# Substitutions in a nanobody against a cyclic nucleotide-binding domain-containing protein

Target, the cyclic nucleotide-binding domain-containing protein of *Pusillibacter faecalis*: MRLPTKEMREHPLFAWLPEEGFETFEACFDMEAENLGAGERRESRGRLGYLLSGRLHTADGEAVRPGELFGLSAAGGGRCLTAQVPSTVIWMDREIMTRVCYFDCWFHGRFVTELKQALARQERRTMP

Starting nanobody, with both chains numbered sequentially: EVQLVESGGGLVQAGGSLRLSCVASGITLEKAAVAWYRQPPGNERDWVATIVRRFTYYADSVKGRFTVSRDNAKNTLYLQMNSLEPEDTATYYCWDHKTNIWGQGTLVTVSS

Structure prediction before any mutation:
């Protein structure tokens, strides 16, 4: 489905991203939105996910809350998720973290920085 | 299967113009990030121009002389090269960012 960019800009990860950035990430990294109904299951299939709204549970029983990234494992495999309520996920190719962009792509470098910072904050929240 | 096929290269005098084509199959160029690169004889590939949706970007060395464009109906990428210089002599490749697939290239030789 088309990216809900107005809702996405309410999230710090996307608030600064220009329209050009959204279109580039759609084209280069398959950034896309998906709505899940309550009880719907989905596999990440090697993608990076970002929960825009709602709530998901992983097969391991961990909750995913709005503003959190998911879909990456230590082994790099996919994860299975179940929506607990109507939820909106932003999917992107995990290569967004590692592939070079064309030389003028300033927003990609910043996005990678923002992603790394978000993951670090998220890991700190899950520590005892 | 993604394929990119360049054409339109040849010999041209300095100051002349040439238009390269890159026909794509297996991807829809309208939705893709695609680029032109060039490899001068004995050198590494250099970025030339990129088109992503409605946005275009150019290396400093070609700004004002080259124009990248796309015909969505023909699924074809173009590079219009004007005011050609001997330093533009190279094999020109088109490239798709998502798949990391390259075309086979088309040779442009600019004579002085």
């Amino acid at each position: 489905m088309r990216l809900p960019t107005k809702e996405m800009r309410e999230h710090p990860l996307f608030a600064w991203l220009p329209e050009e950035g959204f279109e580039t990430f759609e084209a280069c990294f398959d950034m896309e939105a998906e709505n899940l109904g309550a009880g719907e299951r989905r596999e990440s299939r090697g993608r990076l996910g970002y929960l825009l709204s709602g709530r998901l549970h992983t097969a391991d029983g961990e909750a995913v809350r709005p503003g959190e990234l998911f879909g990456l494992s230590a082994a790099g495999g996919g994860r299975c998720l179940t929506a607990q309520v109507p939820s909106t996920v932003i999917w992107m190719d995990r290569e967004i973290m590692t592939r070079v962009c064309y030389f003028d792509c300033w927003f990609h470098g910043r996005f990678v920085t923002e992603l790394k910072q978000a993951l670090a904050r998220q890991e700190r929240r899950t520590m005892p | 299967e993604v394929q990119l096929v360049e054409s339109g290269g040849g010999l041209v005098q300095a100051g002349g113009s040439l238009r390269l084509s890159c026909v794509a199959s297996g991807i829809t160029l309208e939705k893709a990030a695609v680029a032109w690169y060039r490899q001068p004889p004995g050198n590494e590939r250099d970025w030339v121009a990129t088109i992503v949706r409605r946005f275009t970007y150019y290396a400093d060395s070609v700004k004002g002389r080259f124009t990248v464009s796309r015909d969505n109906a023909k699924n074809t990428l173009y590079l219009q090269m004007n005011s050609l210089e001997p330093e533009d002599t190279a094999t020109y490749y088109c490239w798709d960012h998502k798949t990391n697939i390259w075309g086979q290239g088309t040779l442009v030789t600019v004579s002085s």

All structures here are computed rather than measured, and every statement about binding is a prediction drawn from a modeled interface.

## A33M

The first candidate places methionine at binder position 33 in CDR1, where alanine grazes target A27 and C28. The substitution is predicted to be severely damaging. The model finds no reliable placement for this nanobody, perhaps because the site has too little room for a long side chain.

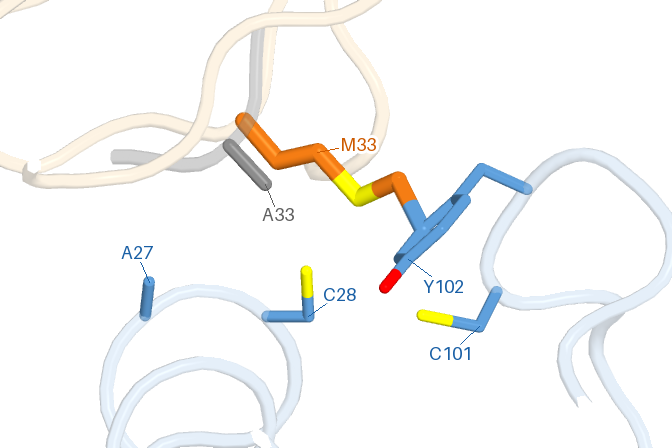
A33M near target A27, C28, C101 and Y102, with the old side chain gray, the new one orange and target residues blue. Here and below, any dashes link polar atoms that lie close in one sampled model; a bond that most other predictions lack is treated as absent in the text.

## N100S

In CDR3, binder N100 makes only glancing contact with target R99. Serine here is predicted to be harmless. It forms a hydrogen bond to R99, apparently worth little, and the starting design remains the incumbent.

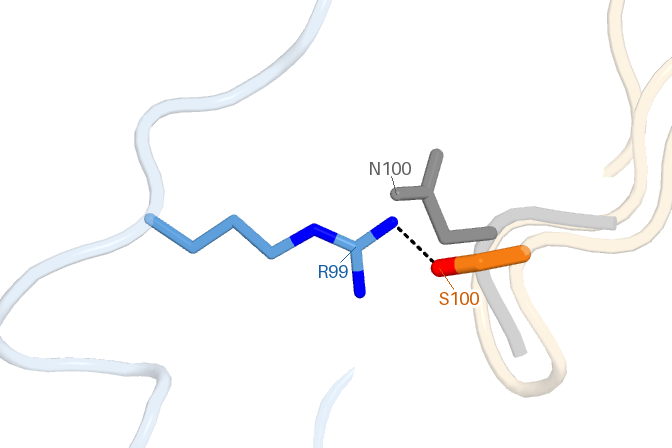
N100S beside target R99.

## H97F

Binder H97, also in CDR3, lies against target C28, F29 and R99. Its backbone hydrogen-bonds to R99, and its side chain to the backbone of V100. Phenylalanine is predicted to be advantageous, and H97F is carried forward. The V100 bond disappears, but the other contacts persist and the ring reaches Y102. A larger, less polar ring probably suits this mostly hydrophobic patch.

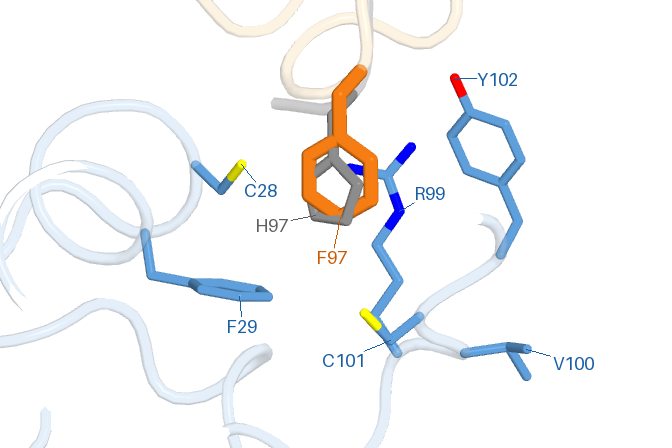
H97F among target C28, F29, R99, V100, C101 and Y102.

## F97A

Alanine replaces the incumbent's F97, removing the ring that meets target C28, F29, R99 and Y102. The change is predicted to be very harmful. Only the C28 contact and the backbone bond to R99 survive, suggesting that the ring supplies much of this position's value.

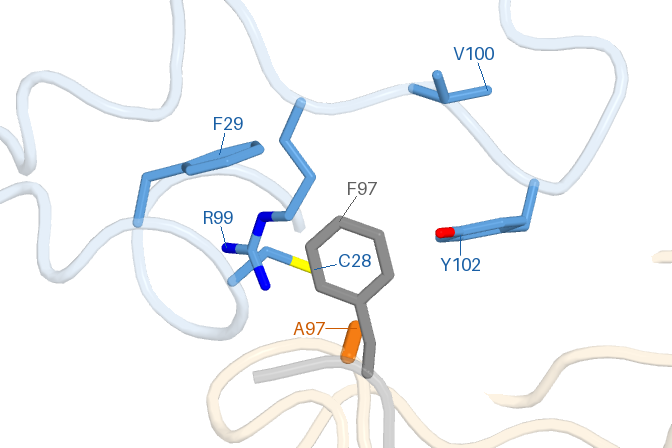
F97A with target C28, F29, R99, V100 and Y102.

## R53P

Binder R53 in CDR2 rests against target E23 and forms a salt bridge with E26, although it also lies near the like-charged R2. Proline is predicted to be damaging, so arginine stays. P53 merely brushes E23 and A27, while binder V52, R54 and F55 gain contacts with target A27, E23 and E19, respectively. These seem not to repay the lost salt bridge, and proline may also constrain the loop.

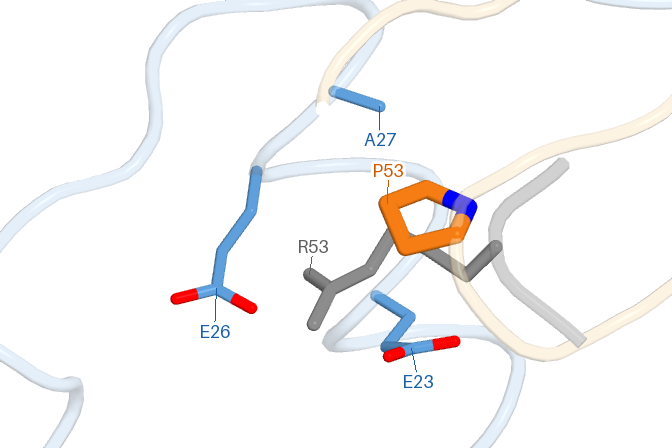
R53P near target E23, E26 and A27.

## K98S

The next candidate puts serine in place of CDR3's K98, which lies against target D30 and forms a salt bridge with it. This is predicted to be highly damaging. Serine hydrogen-bonds to the backbone of target A27 instead, probably a poor substitute for lysine's reach and charge.

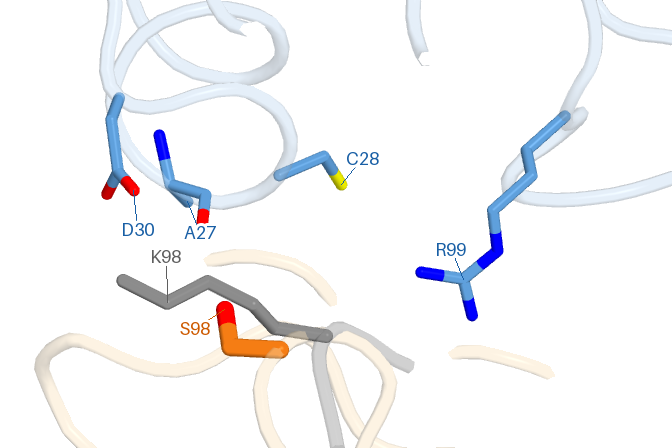
K98S with target A27, C28, D30 and R99.

## F97V

Valine is tried in place of binder F97 and its contacts with target C28, F29, R99 and Y102. It is predicted to be strongly harmful. Like alanine, it retains only C28 and the backbone bond to R99, so a compact hydrophobic group appears unable to span the patch.

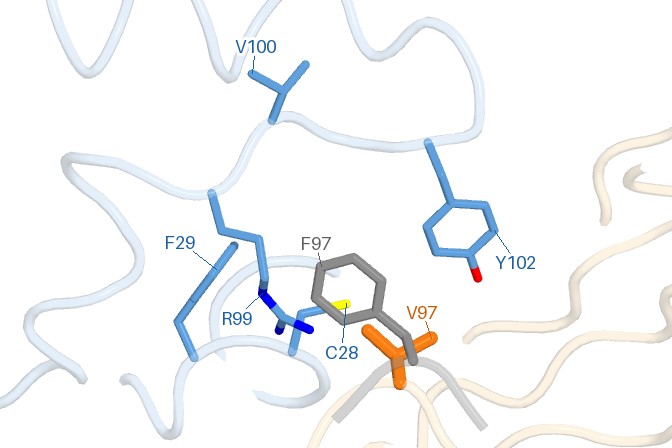
F97V with target C28, F29, R99, V100 and Y102.

## Y57V

In the incumbent's CDR2, Y57 hydrogen-bonds to target E20 and leans on both E20 and F103. Valine is predicted to be tolerated, though without a gain, and is not adopted. It trades those interactions for contact with target Y102, while binder F55 reaches target E19. The new contacts may offset the losses.

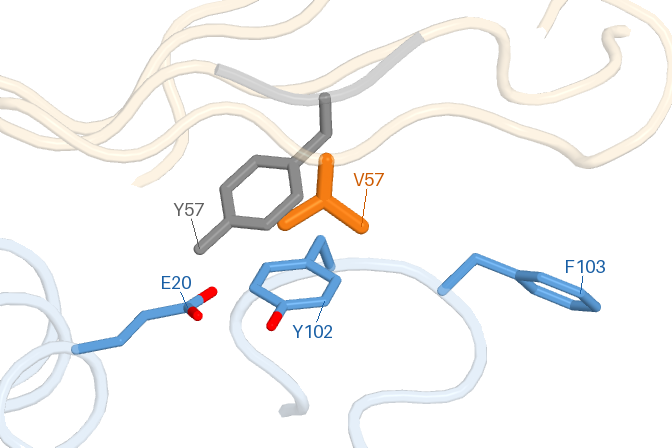
Y57V near target E20, Y102 and F103.

## F55K

Binder F55 in CDR2 lies across target E20 and E23, and this candidate replaces it with lysine. The substitution is predicted to be severely harmful. K55 touches E20 alone and forms no salt bridge. Despite the surrounding negative charge, the site seems to favor a broad ring over a flexible, positive chain.

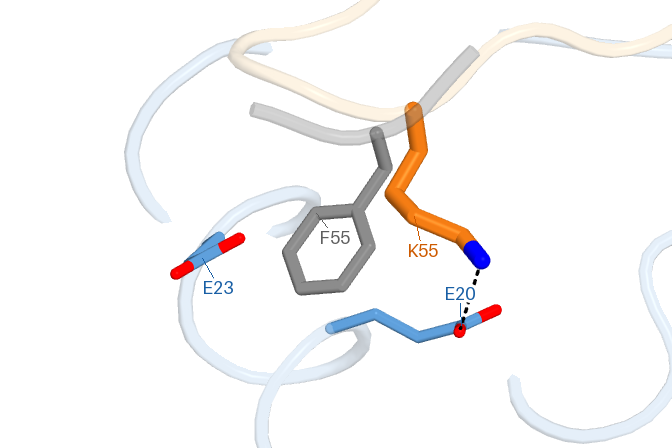
F55K beside target E20 and E23.

## K98D

Aspartate reverses the charge of binder K98, the salt-bridge partner of target D30. This is predicted to be very damaging, and no dependable arrangement of the complex emerges. Repulsion from D30 is plausible, although the serine result suggests that losing lysine is already costly.

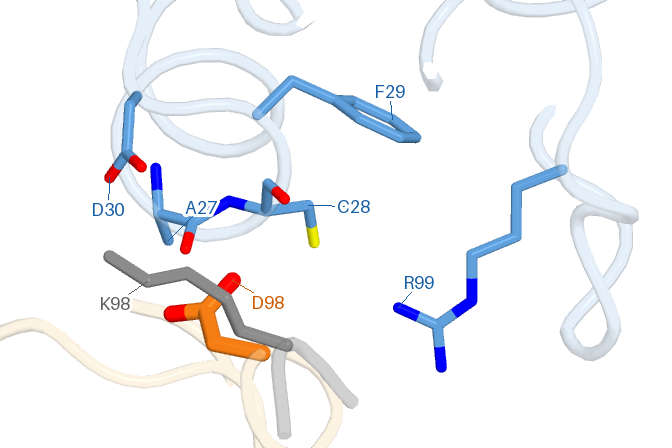
K98D, overlaid on the earlier design's pose, with target A27, C28, F29, D30 and R99.

## F55Y

Tyrosine adds a hydroxyl to binder F55, the ring that covers target E20 and E23. The addition is predicted to be helpful, and the incumbent now carries F55Y alongside H97F. Y55 keeps both contacts and hydrogen-bonds to E23. Unlike lysine, it engages a glutamate without giving up the ring, which likely explains the gain.

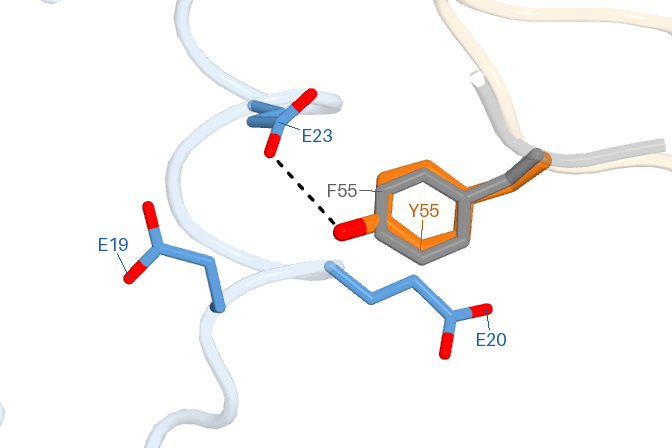
F55Y with target E19, E20 and E23.

## V52T

Binder V52 in CDR2 sits against target T24. Threonine, nearly identical in shape, is predicted to be highly harmful. The model cannot settle on a convincing complex, so no new contacts explain the result. One possibility is that the hydroxyl lacks a partner in a space suited to a methyl group.

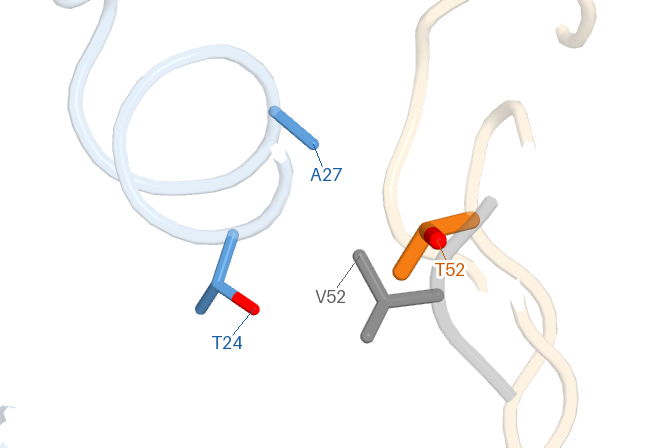
V52T near target T24 and A27.

## F97L

Leucine offers a bulky aliphatic alternative to binder F97, whose ring touches target C28, F29, R99 and Y102. It is predicted to be strongly damaging. L97 holds C28, Y102 and the backbone bond, but no longer lies against F29 or R99. Both histidine and phenylalanine do, which points to a need for a flat aromatic ring.

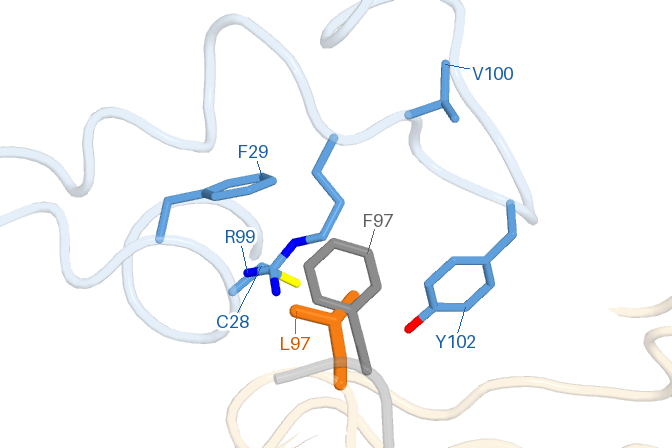
F97L with target C28, F29, R99, V100 and Y102.

## F97A alongside Y55

Alanine again replaces the binder ring that meets target C28, F29, R99 and Y102, now in the incumbent bearing Y55. The change is once more predicted to be very harmful. A97 keeps only C28 and the backbone bond to R99. Framework W47 gains contact with target D104, but neither this nor Y55 appears to compensate.

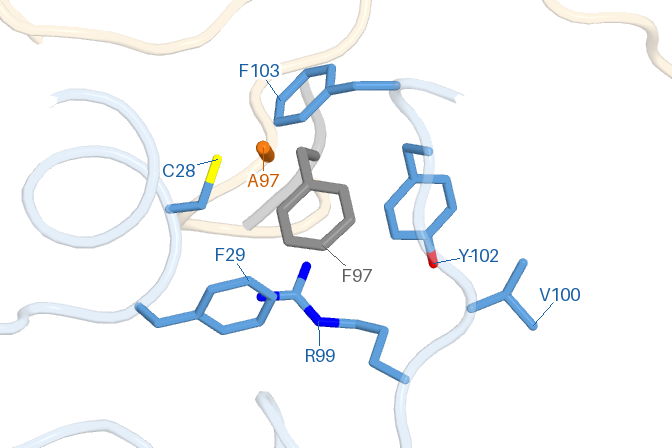
F97A with target C28, F29, R99, V100, Y102 and F103.

## Y57R

Arginine replaces binder Y57, which hydrogen-bonds to target E20 and touches E20 and F103. The exchange is predicted to be harmless, leaving the incumbent in place. R57 forms a salt bridge with E20, and binder T50 gains contact with target Y102. As with valine, one set of interactions seems to replace another of similar worth.

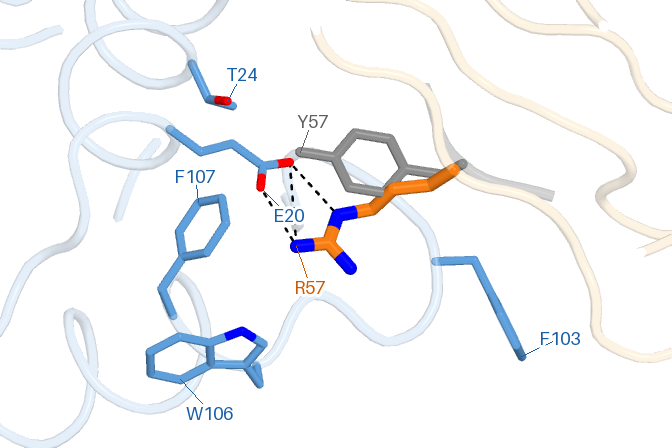
Y57R with target E20, T24, F103, W106 and F107.

## Y57H

Histidine puts a smaller ring in place of binder Y57, with its E20 hydrogen bond and its E20 and F103 contacts. This is predicted to be advantageous, and the candidate becomes the incumbent. H57 hydrogen-bonds to both E20 and Y102 and rests against Y102. Binder A33, T50 and F97 gain contacts with target C101, Y102 and V100, respectively, while T50 loses F103. Valine and arginine each engage only Y102 or E20, so bridging them may be the benefit, perhaps helped by the surrounding adjustments.

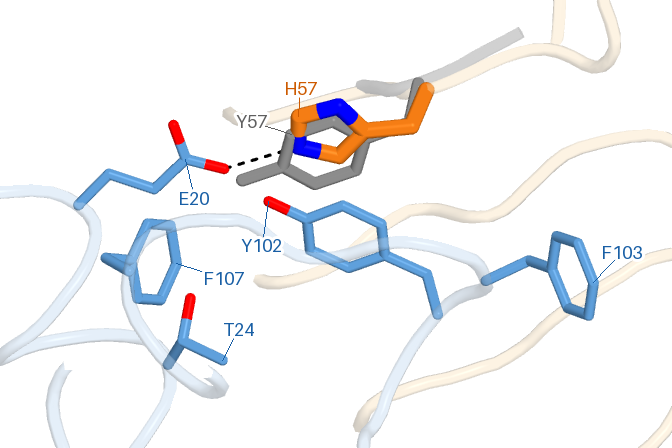
Y57H with target E20, T24, Y102, F103 and F107.

## The resulting design

The best design combines H97F, F55Y and Y57H. It is predicted to bind far better than the starting nanobody, with a confidently modeled interface.

Final sequence: EVQLVESGGGLVQAGGSLRLSCVASGITLEKAAVAWYRQPPGNERDWVATIVRRYTHYADSVKGRFTVSRDNAKNTLYLQMNSLEPEDTATYYCWDFKTNIWGQGTLVTVSS

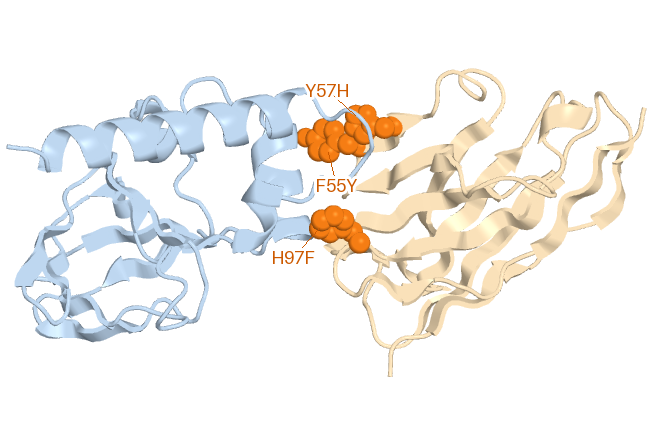
The final complex, with the target pale blue, the binder pale orange and side chains that differ from the start as orange spheres.

## What this target wants from a binder

Along the target's acidic helix, the predictions favor rings that can hydrogen-bond: tyrosine at binder position 55 against E20 and E23, and histidine at 57 linking E20 to Y102. Position 57 also accepts tyrosine, valine or arginine, with less predicted benefit. They favor positive side chains where salt bridges form, with binder R53 meeting target E23 and E26 and binder K98 meeting D30. Binder R54 also pairs with E23, though it is never varied.

On the more hydrophobic surface, they favor phenylalanine at binder position 97, which finally rests against target C28, F29, R99, V100 and C101. Binder W47 and T50, both untested, cover Y102, and W47 also reaches F103. A small alanine at 33 and a nonpolar valine at 52 appear worth keeping, while position 100 accepts asparagine or serine.

The predictions disfavor aliphatic residues at 97, serine or aspartate at 98, lysine at 55, proline at 53, threonine at 52 and methionine at 33.